# Reviewing a minibinder for a Bacillaceae RNA 2',3'-cyclic phosphodiesterase

Target sequence: MNRRSHYFFALELPKECKRELNDWAGRAGDVYAFKSWVHPEDYHITLAFLGAAEQDKLKIALKLIEQKIAQYQPFLIEINGLGTFGQKDSPRILWADSEKSTMMQTVREMVYNACLEAGFELDTKPFVPHITLARRSKNKIEPGSITEWGSGLPRIEPCEIKNVVLYRTDTEKQPKYEPIVRFAIGK

Starting binder sequence: MKFSELSREEKFEKSLEGIRKLVDIDIDEVVDEDLSEEEKDDIEDLIDDAYEYAFEEGGSSLKVFRELVDELKEKDPKFRELLEDF

Computed backbone of the complex, before any changes:
């Protein structure tokens, strides 16, 4: 039986940035063992995770975002090394650190509030933008070593963020995130 | 007190606690011995996804946990006993 389809809104990354991130992931994989590595076409920055979503609520959220997306402008982000979530010596998530700019924050807040207004239940935890590269370390590692090692990675050119996308997860596919609706920021 | 009898706020906090505990299980001690390594990996991937969504990406911990519980019970009958109160 398939996992239930999950929906989330995210910032879409340019192809060049996905390619550069995949180079980082490849280099990290030569040094650190992780159970699974994210397919490069699946790299993104999540804005709001909805899970299994009622179609009526989705329609409302999409309409609200469509009405507001023209008020914002495309923006650049910098990707500044690696971080982890989970246990310090056995991380659950390896991610690339994406700076949180004023524009990213305001676009996220618009999307998040549209989802709340549409009736979705969302947590109030702080927004920590990141790009997941891998999941579940296979071995114990020295705490902080991945972050320190990552400071020597090749610089990634600033990425232009042009789109907010509603993705649907299909765990039987690779890549597993299907774009359903794409909103061009500023248009 | 059963999960269904908790207040919304209590369900939220219990859901976070539930996900955190599931992340720490020893998969080989919990699931049926007959599961393949691939089936065990799928279970661990479900748990890892729930952790990321609820703790790091701002998803509703209640919704994420409820969906995780339902998925785990379908993957292995041993989870029906382990998670019978949910």
């Amino acid at each position: 039986m398939n996992r239930r389809s999950h929906y989330f809104f995210a910032l879409e990354l340019p192809k060049e940035c996905k390619r550069e991130l995949n180079d980082w992931a490849g280099r990290a994989g030569d040094v650190y063992a992780f159970k699974s590595w994210v397919h490069p076409e699946d790299y993104h920055i999540t804005l709001a995770f909805l899970g299994a979503a009622e179609q009526d609520k989705l329609k409302i959220a999409l309409k609200l975002i469509e009405q507001k997306i023209a008020q914002y402008q495309p923006f650049l982000i910098e990707i500044n090394g690696l971080g982890t979530f989970g246990q310090k010596d056995s991380p659950r998530i390896l991610w690339a650190d994406s700076e949180k700019s004023t524009m990213m924050q305001t676009v996220r807040e618009m999307v998040y509030n549209a989802c709340l207004e549409a009736g979705f239940e969302l947590d109030t935890k702080p927004f920590v933008p990141h790009i997941t590269l891998a999941r579940r370390s296979k071995n114990k590692i020295e705490p902080g070593s991945i972050t320190e090692w990552g400071s020597g990675l090749p610089r990634i050119e600033p990425c232009e963020i042009k789109n907010v996308v509603l993705y649907r997860t299909d765990t039987e596919k690779q890549p597993k995130y299907e774009p359903i609706v794409r909103f061009a920021i500023g248009k | 007190m059963k999960f269904s009898e908790l207040s919304r706020e209590e369900k939220f906090e219990k859901s976070l606690e539930g996900i955190r505990k599931l992340v720490d299980i020893d998969i080989d001690e919990v699931v049926d011995e007959d599961l393949s390594e691939e089936e065990k990996d799928d279970i661990e991937d479900l748990i890892d996804d729930a952790y990321e969504y609820a703790f790091e990406e701002g998803g509703s911990s209640l919704k994420v946990f409820r969906e995780l519980v339902d998925e785990l019970k379908e993957k292995d009958p041993k989870f029906r006993e382990l998670l019978e109160d949910f």

The target is an RNA 2',3'-cyclic phosphodiesterase from Bacillaceae, and the binder is an 86-residue helical protein. The site combines basic target residues (Lys35, Arg92, Lys125, Arg135 and Arg136) with nonpolar ones (Phe49, Phe85 and Ile93) and a loop carrying the acids Glu121 and Asp123. The binder lays its acidic second helix across this surface, with further contacts from helices 1 and 3 and the loop between helices 2 and 3.

All structures here are computer models, and every effect on binding is predicted from them rather than measured. Each mutant is compared with the parent, meaning the best design up to that point. Substitutions are always in the binder.

## Acidic side chains on helices 2 and 3

The first mutant changes Glu67 to Lys in helix 3. The glutamate hydrogen-bonds to the target's His6 and to the backbone of its Ala52.

The predicted change in binding is a decrease, and the parent stays. The mutant cannot be placed on the target with confidence, so its contacts are unknown. Lysine cannot accept hydrogen bonds as a carboxylate does, which is a plausible cause.

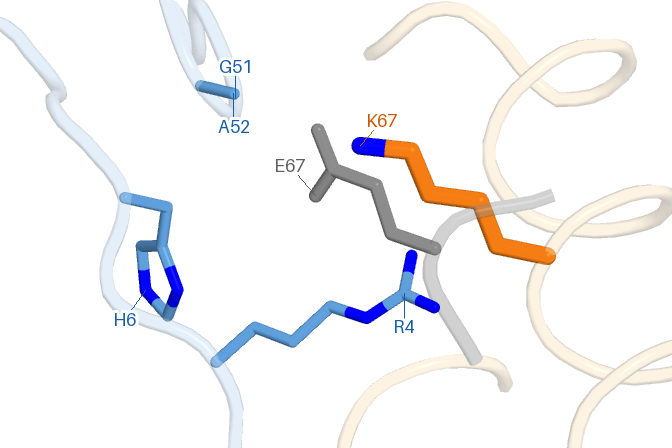
Glu67 to Lys near the target's Arg4, His6, Gly51 and Ala52, with the old side chain in gray, the new one in orange and target residues in blue. Throughout, dashed lines are the polar contacts of just the one model drawn; the discussion ignores those that don't recur across predictions.

The next substitution is Asp49 to Tyr in helix 2, where the aspartate forms a salt bridge with the target's Arg135.

Swap in tyrosine and the design ends up a weaker binder in the prediction, so the aspartate is kept. Again the modelling yields no trustworthy arrangement of the complex. A bulky neutral ring probably serves poorly where a short acid pairs with an arginine, though charge and size cannot be separated here.

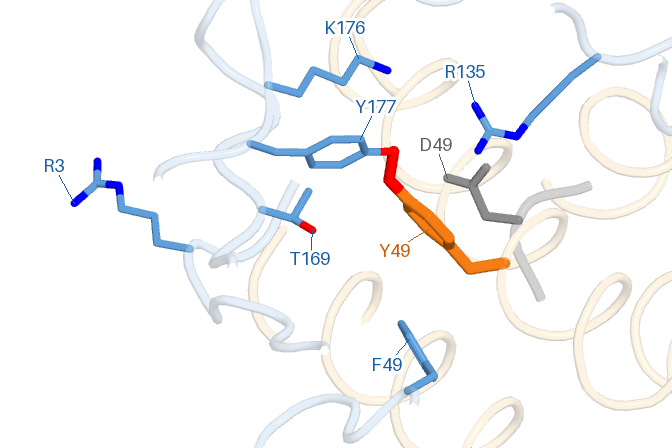
Asp49 to Tyr, shown with the target's Arg3, Phe49, Arg135 and Lys176.

## The surface around the target's Phe49 and Lys125

One mutant combines Leu16 to Asp in helix 1 with Glu57 to Asn in the loop after helix 2. Leu16 only grazes the target's Lys125. Glu57 hydrogen-bonds to the target's Thr46 and rests against that residue and His130.

With both in place, the target is predicted to be engaged better than by the parent, and this mutant becomes the new parent. Asp16 forms a salt bridge with Lys125. Asn57 lies against the target's Thr46 and Phe49, and its backbone hydrogen-bonds to that of Phe49. Binder Phe55 takes up packing against Lys125 as Ala54 loses its backbone hydrogen bond there, and binder Ser60 gains a hydrogen bond to the target's Glu121. The added charge pair and the closer backbone fit are both reasonable explanations, but neither substitution is tested alone.

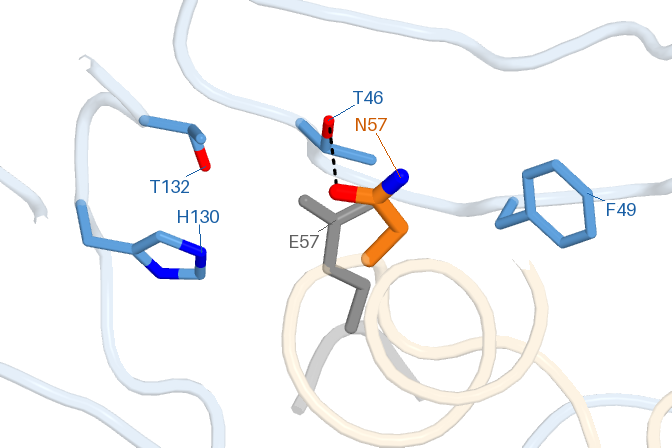
Glu57 to Asn among the target's Thr46, Phe49, His130 and Thr132.

In helix 2, the following mutant takes Tyr53 to Arg. The tyrosine ring sits against the target's His6 and Phe49.

The change seems to hurt modelled binding and is dropped. Arg53 still touches Phe49 and hydrogen-bonds to His6, while binder Phe12 loses contact with the target's Glu121. The new hydrogen bond apparently does not pay for bringing a long, positive side chain onto a largely basic surface.

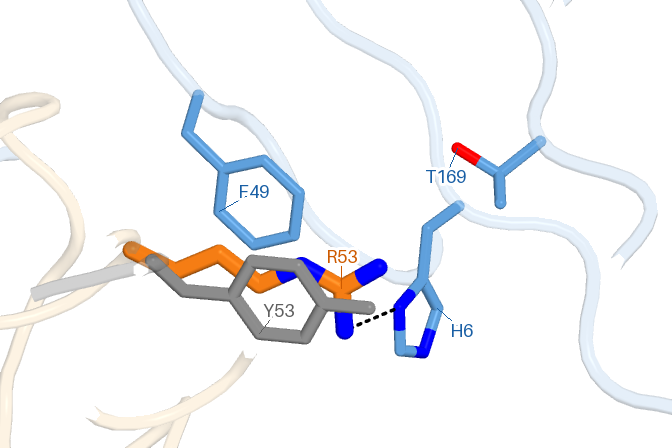
Tyr53 to Arg beside the target's His6, Phe49 and Thr169.

Back in the loop, the substitution is Gly58 to Arg. The glycine's backbone hydrogen-bonds to the backbone of the target's Asp123.

The expected effect is a looser hold on the target, so the glycine remains. Arg58 presses against the target's Lys125, bringing like charges together, and the binder shifts on the site. The backbone bond to Asp123 disappears, as do the hydrogen bonds from binder Asn57 to Phe49 and from Ser60 to Glu121. Repulsion and added bulk may both keep the loop from seating closely.

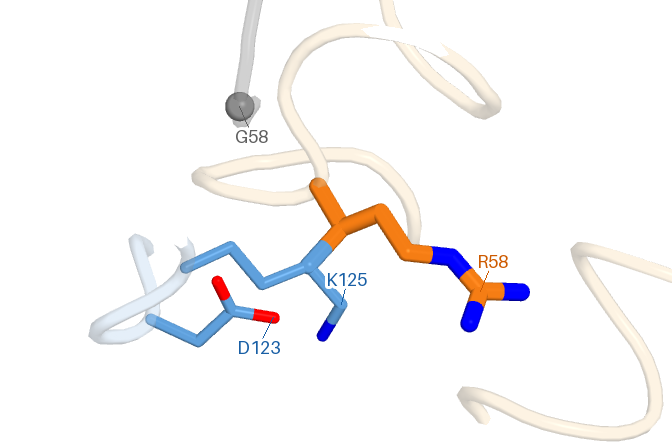
Gly58 to Arg near the target's Asp123 and Lys125, with the old binder laid onto the new pose.

## The far end of helix 2

Next comes Tyr51 to Ile, at a position where the ring lies against the target's Ile93.

Predicted binding decreases, and the parent is unchanged. Ile51 touches both Ile93 and Arg92 of the target. Binder Glu44 switches its salt bridge from Arg136 to Arg92, and Ile47 and Phe12 pick up contacts with Arg92 and Asp123, respectively. Against this, binder Val23 loses its backbone hydrogen bond to Arg92 and Phe55 leaves Lys125. These mixed changes give no clear explanation, though a short, branched side chain may cover the patch less well than a flat ring.

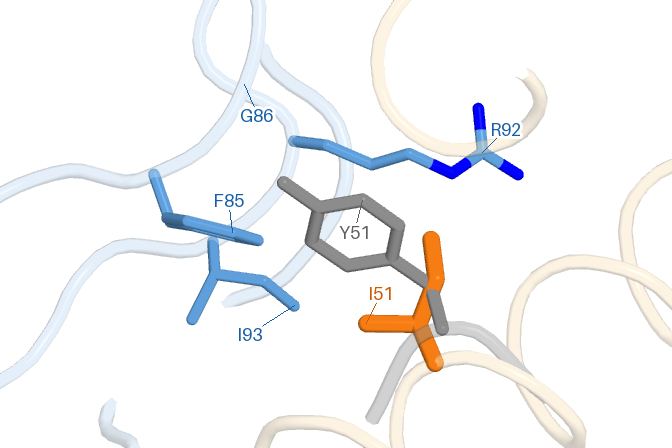
Tyr51 to Ile with the target's Phe85, Gly86, Arg92 and Ile93.

A further mutant changes Glu56 to Tyr. In the current parent, this glutamate makes only glancing contact with the target's His130.

Swap in tyrosine here and the design ends up a far stronger binder in the prediction, so it takes over as parent. Tyr56 settles against the target's Phe85 and Val128. Elsewhere, binder Glu44 trades Arg136 for Arg92, and Glu67 packs against His6. The likely reason for the gain is that an aromatic ring covers nonpolar surface for which a charged side chain is a poor partner. The Glu44 switch also appears with Tyr51 to Ile, so it is unlikely to be the cause.

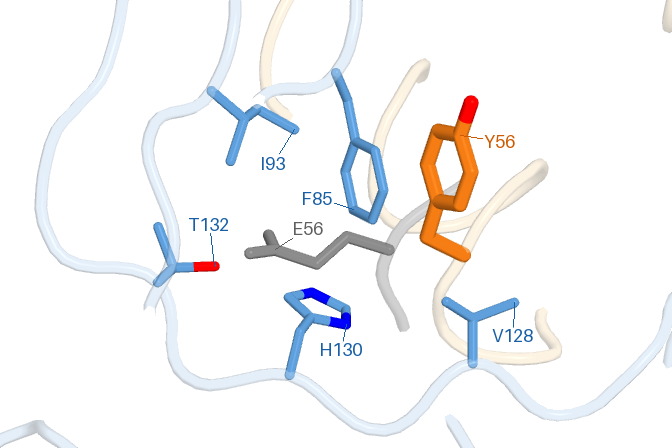
Glu56 to Tyr among the target's Phe85, Ile93, Val128, His130 and Thr132.

Position 53 is varied again, this time as Tyr53 to Asn. In this parent the ring's contact is with the target's Phe49.

With asparagine in place, the modelled target is engaged better than by the parent, and the substitution is carried forward. Asn53 keeps the contact with Phe49. Binder Val23 gains a backbone hydrogen bond to the target's Arg136, and Asp24 gains a salt bridge with Arg92. Binder Asp41 gives up salt bridges with Lys35 and Arg136 for a backbone hydrogen bond to Lys35, and Phe12 leaves Glu121. Together with the arginine result, this suggests that a compact, neutral side chain is enough to meet Phe49 and may let the helix sit more comfortably.

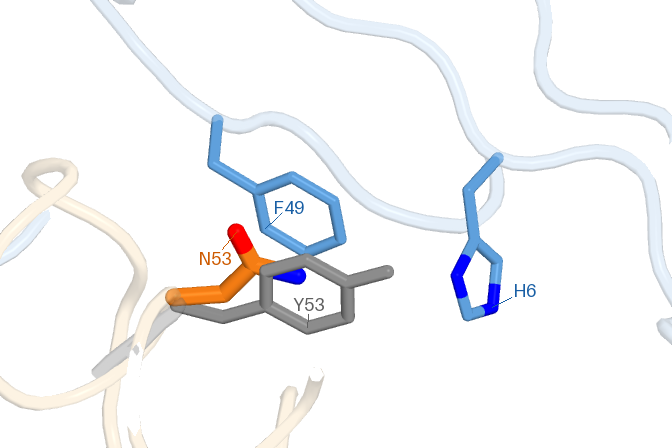
Tyr53 to Asn next to the target's His6 and Phe49.

## The flank at the target's Lys35, Arg92 and Arg136

In helix 1, the substitution is Asp24 to Asn. The aspartate hydrogen-bonds to the target's Gln87 and forms a salt bridge with Arg92.

The change seems to do next to nothing to predicted binding, so the parent stays. Asn24 keeps the hydrogen bond and loses the salt bridge. That charge pair appears to be worth little, perhaps because water competes for it.

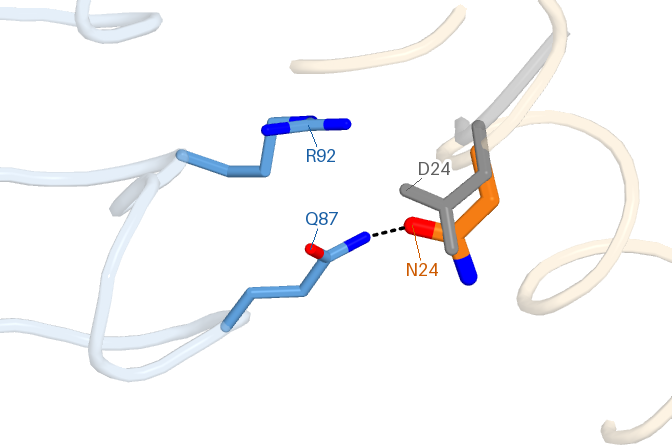
Asp24 to Asn with the target's Gln87 and Arg92.

Another mutant pairs Glu44 to Asp in helix 2 with Lys63 to Glu in helix 3. Glu44 lies against the target's Lys35 and Arg136 and forms a salt bridge with Lys35. Lys63 hydrogen-bonds to the target backbone at Leu50 and Ala52 and touches Gly51.

The computed hold on the target is neither tighter nor looser, and the pair is not adopted. Asp44 forms salt bridges with Arg92 and Arg136, while Glu63 loses the backbone contacts and sits near the like-charged Glu121. Binder Asp41 and Asp45 gain salt bridges, but the Val23 bond to Arg136 and the Asp24 pairing with Arg92 go. A gain at one position could be masking a loss at the other, or both could be neutral.

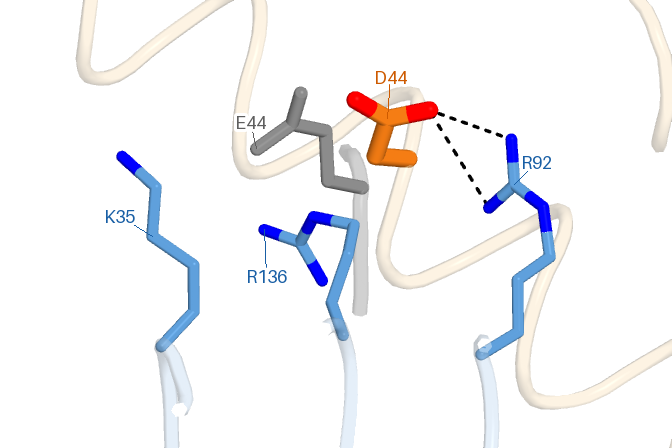
Glu44 to Asp amid the target's Lys35, Arg92 and Arg136.

The next pair is Val23 to Ala in helix 1 and Asp42 to Glu in helix 2. Val23 rests against the target's Arg92, and its backbone hydrogen-bonds to Arg92 and Arg136. Asp42 has no lasting contact with the target.

There is essentially no predicted change in binding, and the parent is retained. Ala23 keeps its contacts with Arg92 but not Arg136, and Glu42 also stays clear of the target. Binder Asp48 gains a salt bridge with Arg92, while the links from Asp16 to Lys125, Asp24 to Gln87 and Tyr51 to Gly86 drop out. Position 23 probably works mainly through its backbone, which alanine also supplies.

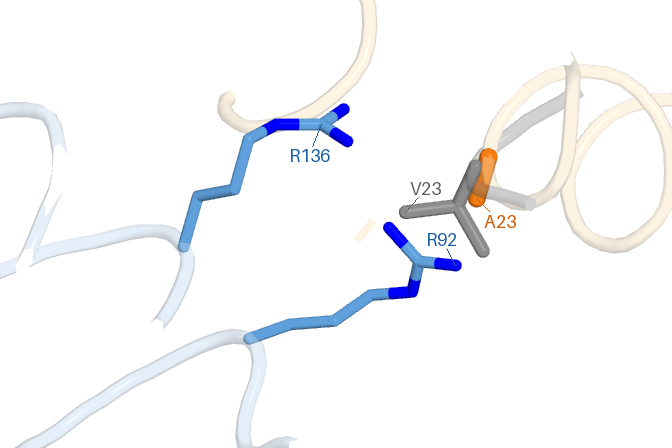
Val23 to Ala by the target's Arg92 and Arg136.

Glu44 to Met is then combined with Lys75 to Asn in helix 3. Glu44 has its contacts with the target's Lys35 and Arg136, whereas Lys75 makes no consistent contact.

Swap these in and the design is expected to bind much like the parent, which stays. Met44 lies against Arg136, and Asn75 reaches the target's N-terminus, touching Met1 and hydrogen-bonding to the backbone of Asn2. Binder Asp41 and Asp45 form salt bridges with Lys35 and Arg136, respectively, while Val23 loses contacts and Asp16 parts from Lys125. Neighbouring acids appear able to cover for the charge removed at position 44.

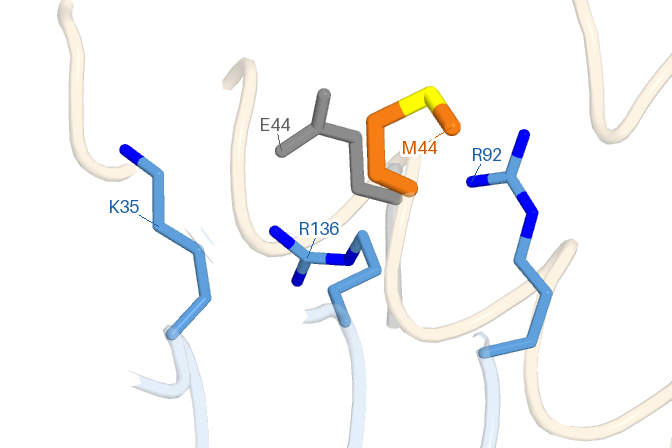
Glu44 to Met with the target's Lys35, Arg92 and Arg136.

Val23 to Ala is also tried alone, again replacing the valine that meets the target's Arg92 and Arg136.

With alanine in place, the target is predicted to be engaged about as well as by the parent, so the valine is kept. Ala23 again holds on to Arg92 only. Binder Asp24 loses its hydrogen bond to Gln87, and Tyr51 loses its contacts with Gly86. The result supports the inference that valine's extra bulk contributes little.

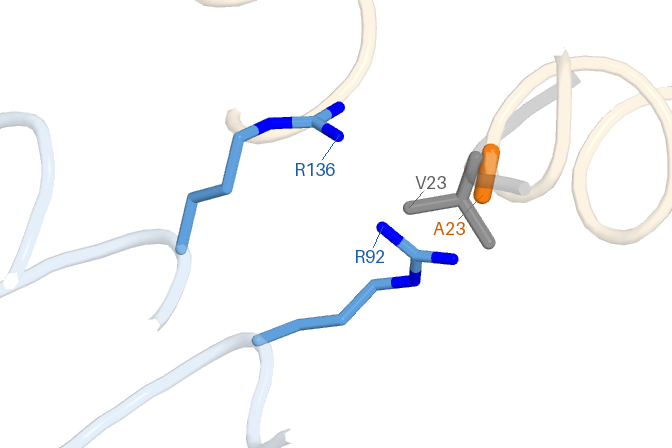
The single substitution Val23 to Ala, with the target's Arg92 and Arg136.

## The binder's N-terminus and helix 3

At the start of the chain, a mutant changes Met1 to Ser. The methionine has no regular partner on the target.

The change seems to do nothing appreciable to computed binding and is not taken up. Ser1 makes no lasting contact either, as expected for a residue away from the interface.

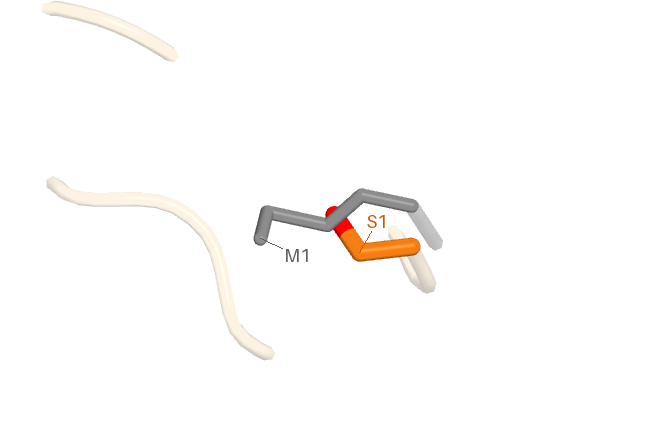
Met1 to Ser, with no target residue close enough to be drawn.

In helix 3, the substitution is Glu71 to Asn. The glutamate just brushes the target's Arg4 and His6.

The predicted hold is about as tight as before, and the parent stands. Asn71 has no persistent contact, so little seems to be at stake here. Polar contacts reshuffle around the target's Lys35, Arg92 and Arg136, as they do in several other mutants, which suggests that this flank has several nearly equivalent arrangements.

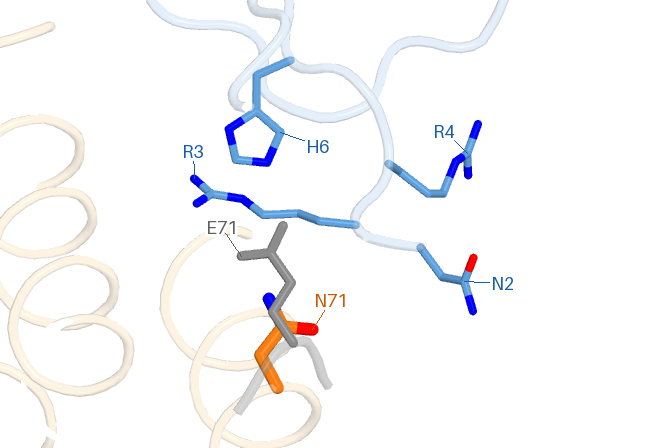
Glu71 to Asn near the target's Asn2, Arg3, Arg4 and His6.

## The whole complex

The best design carries Leu16 to Asp, Tyr53 to Asn, Glu56 to Tyr and Glu57 to Asn. It is predicted to bind far better than the starting binder, and its interface is modelled with confidence.

Final binder sequence: MKFSELSREEKFEKSDEGIRKLVDIDIDEVVDEDLSEEEKDDIEDLIDDAYENAFYNGGSSLKVFRELVDELKEKDPKFRELLEDF

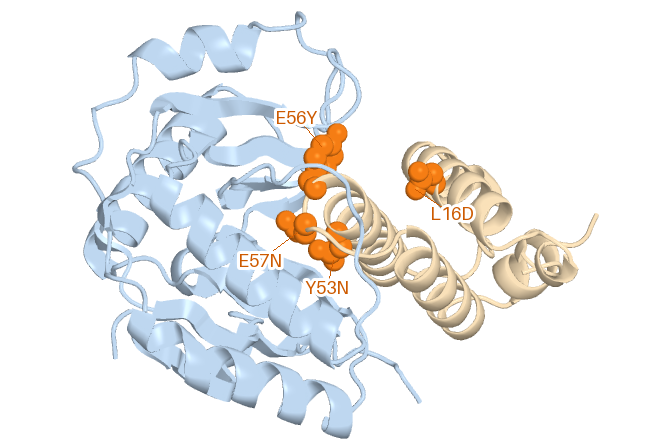
The whole final complex, with the target in pale blue, the binder in pale orange and the side chains that differ from the start as orange spheres.

## What this target wants from a binder

The predictions favor a close fit by the end of helix 2 and the loop that follows it. The clearest gain comes from tyrosine at binder position 56, against the target's Phe85. Tyrosine is also preferred to isoleucine at 51, by the target's Ile93, while a compact, neutral asparagine does best at 53, against Phe49. Asn57 and Gly58 bond to the target backbone at Phe49 and Asp123. Asn57 is favored in combination with Asp16, which faces Lys125.

The models also favor keeping the acids at binder position 49, opposite the target's Arg135, and at 67, by His6 and Ala52. Binder Glu52 contacts the target's His130, Thr132 and Arg135, but its importance is untested. The flank at Lys35, Arg92 and Arg136 looks tolerant, with no net benefit from the substitutions tried at binder positions 23, 24 and 44. The same holds for the outlying positions 1, 42, 71 and 75.

The predictions argue against new positive charge at 53, 58 or 67, against crowding the loop at 58, and against trading the acid at 49 for a ring.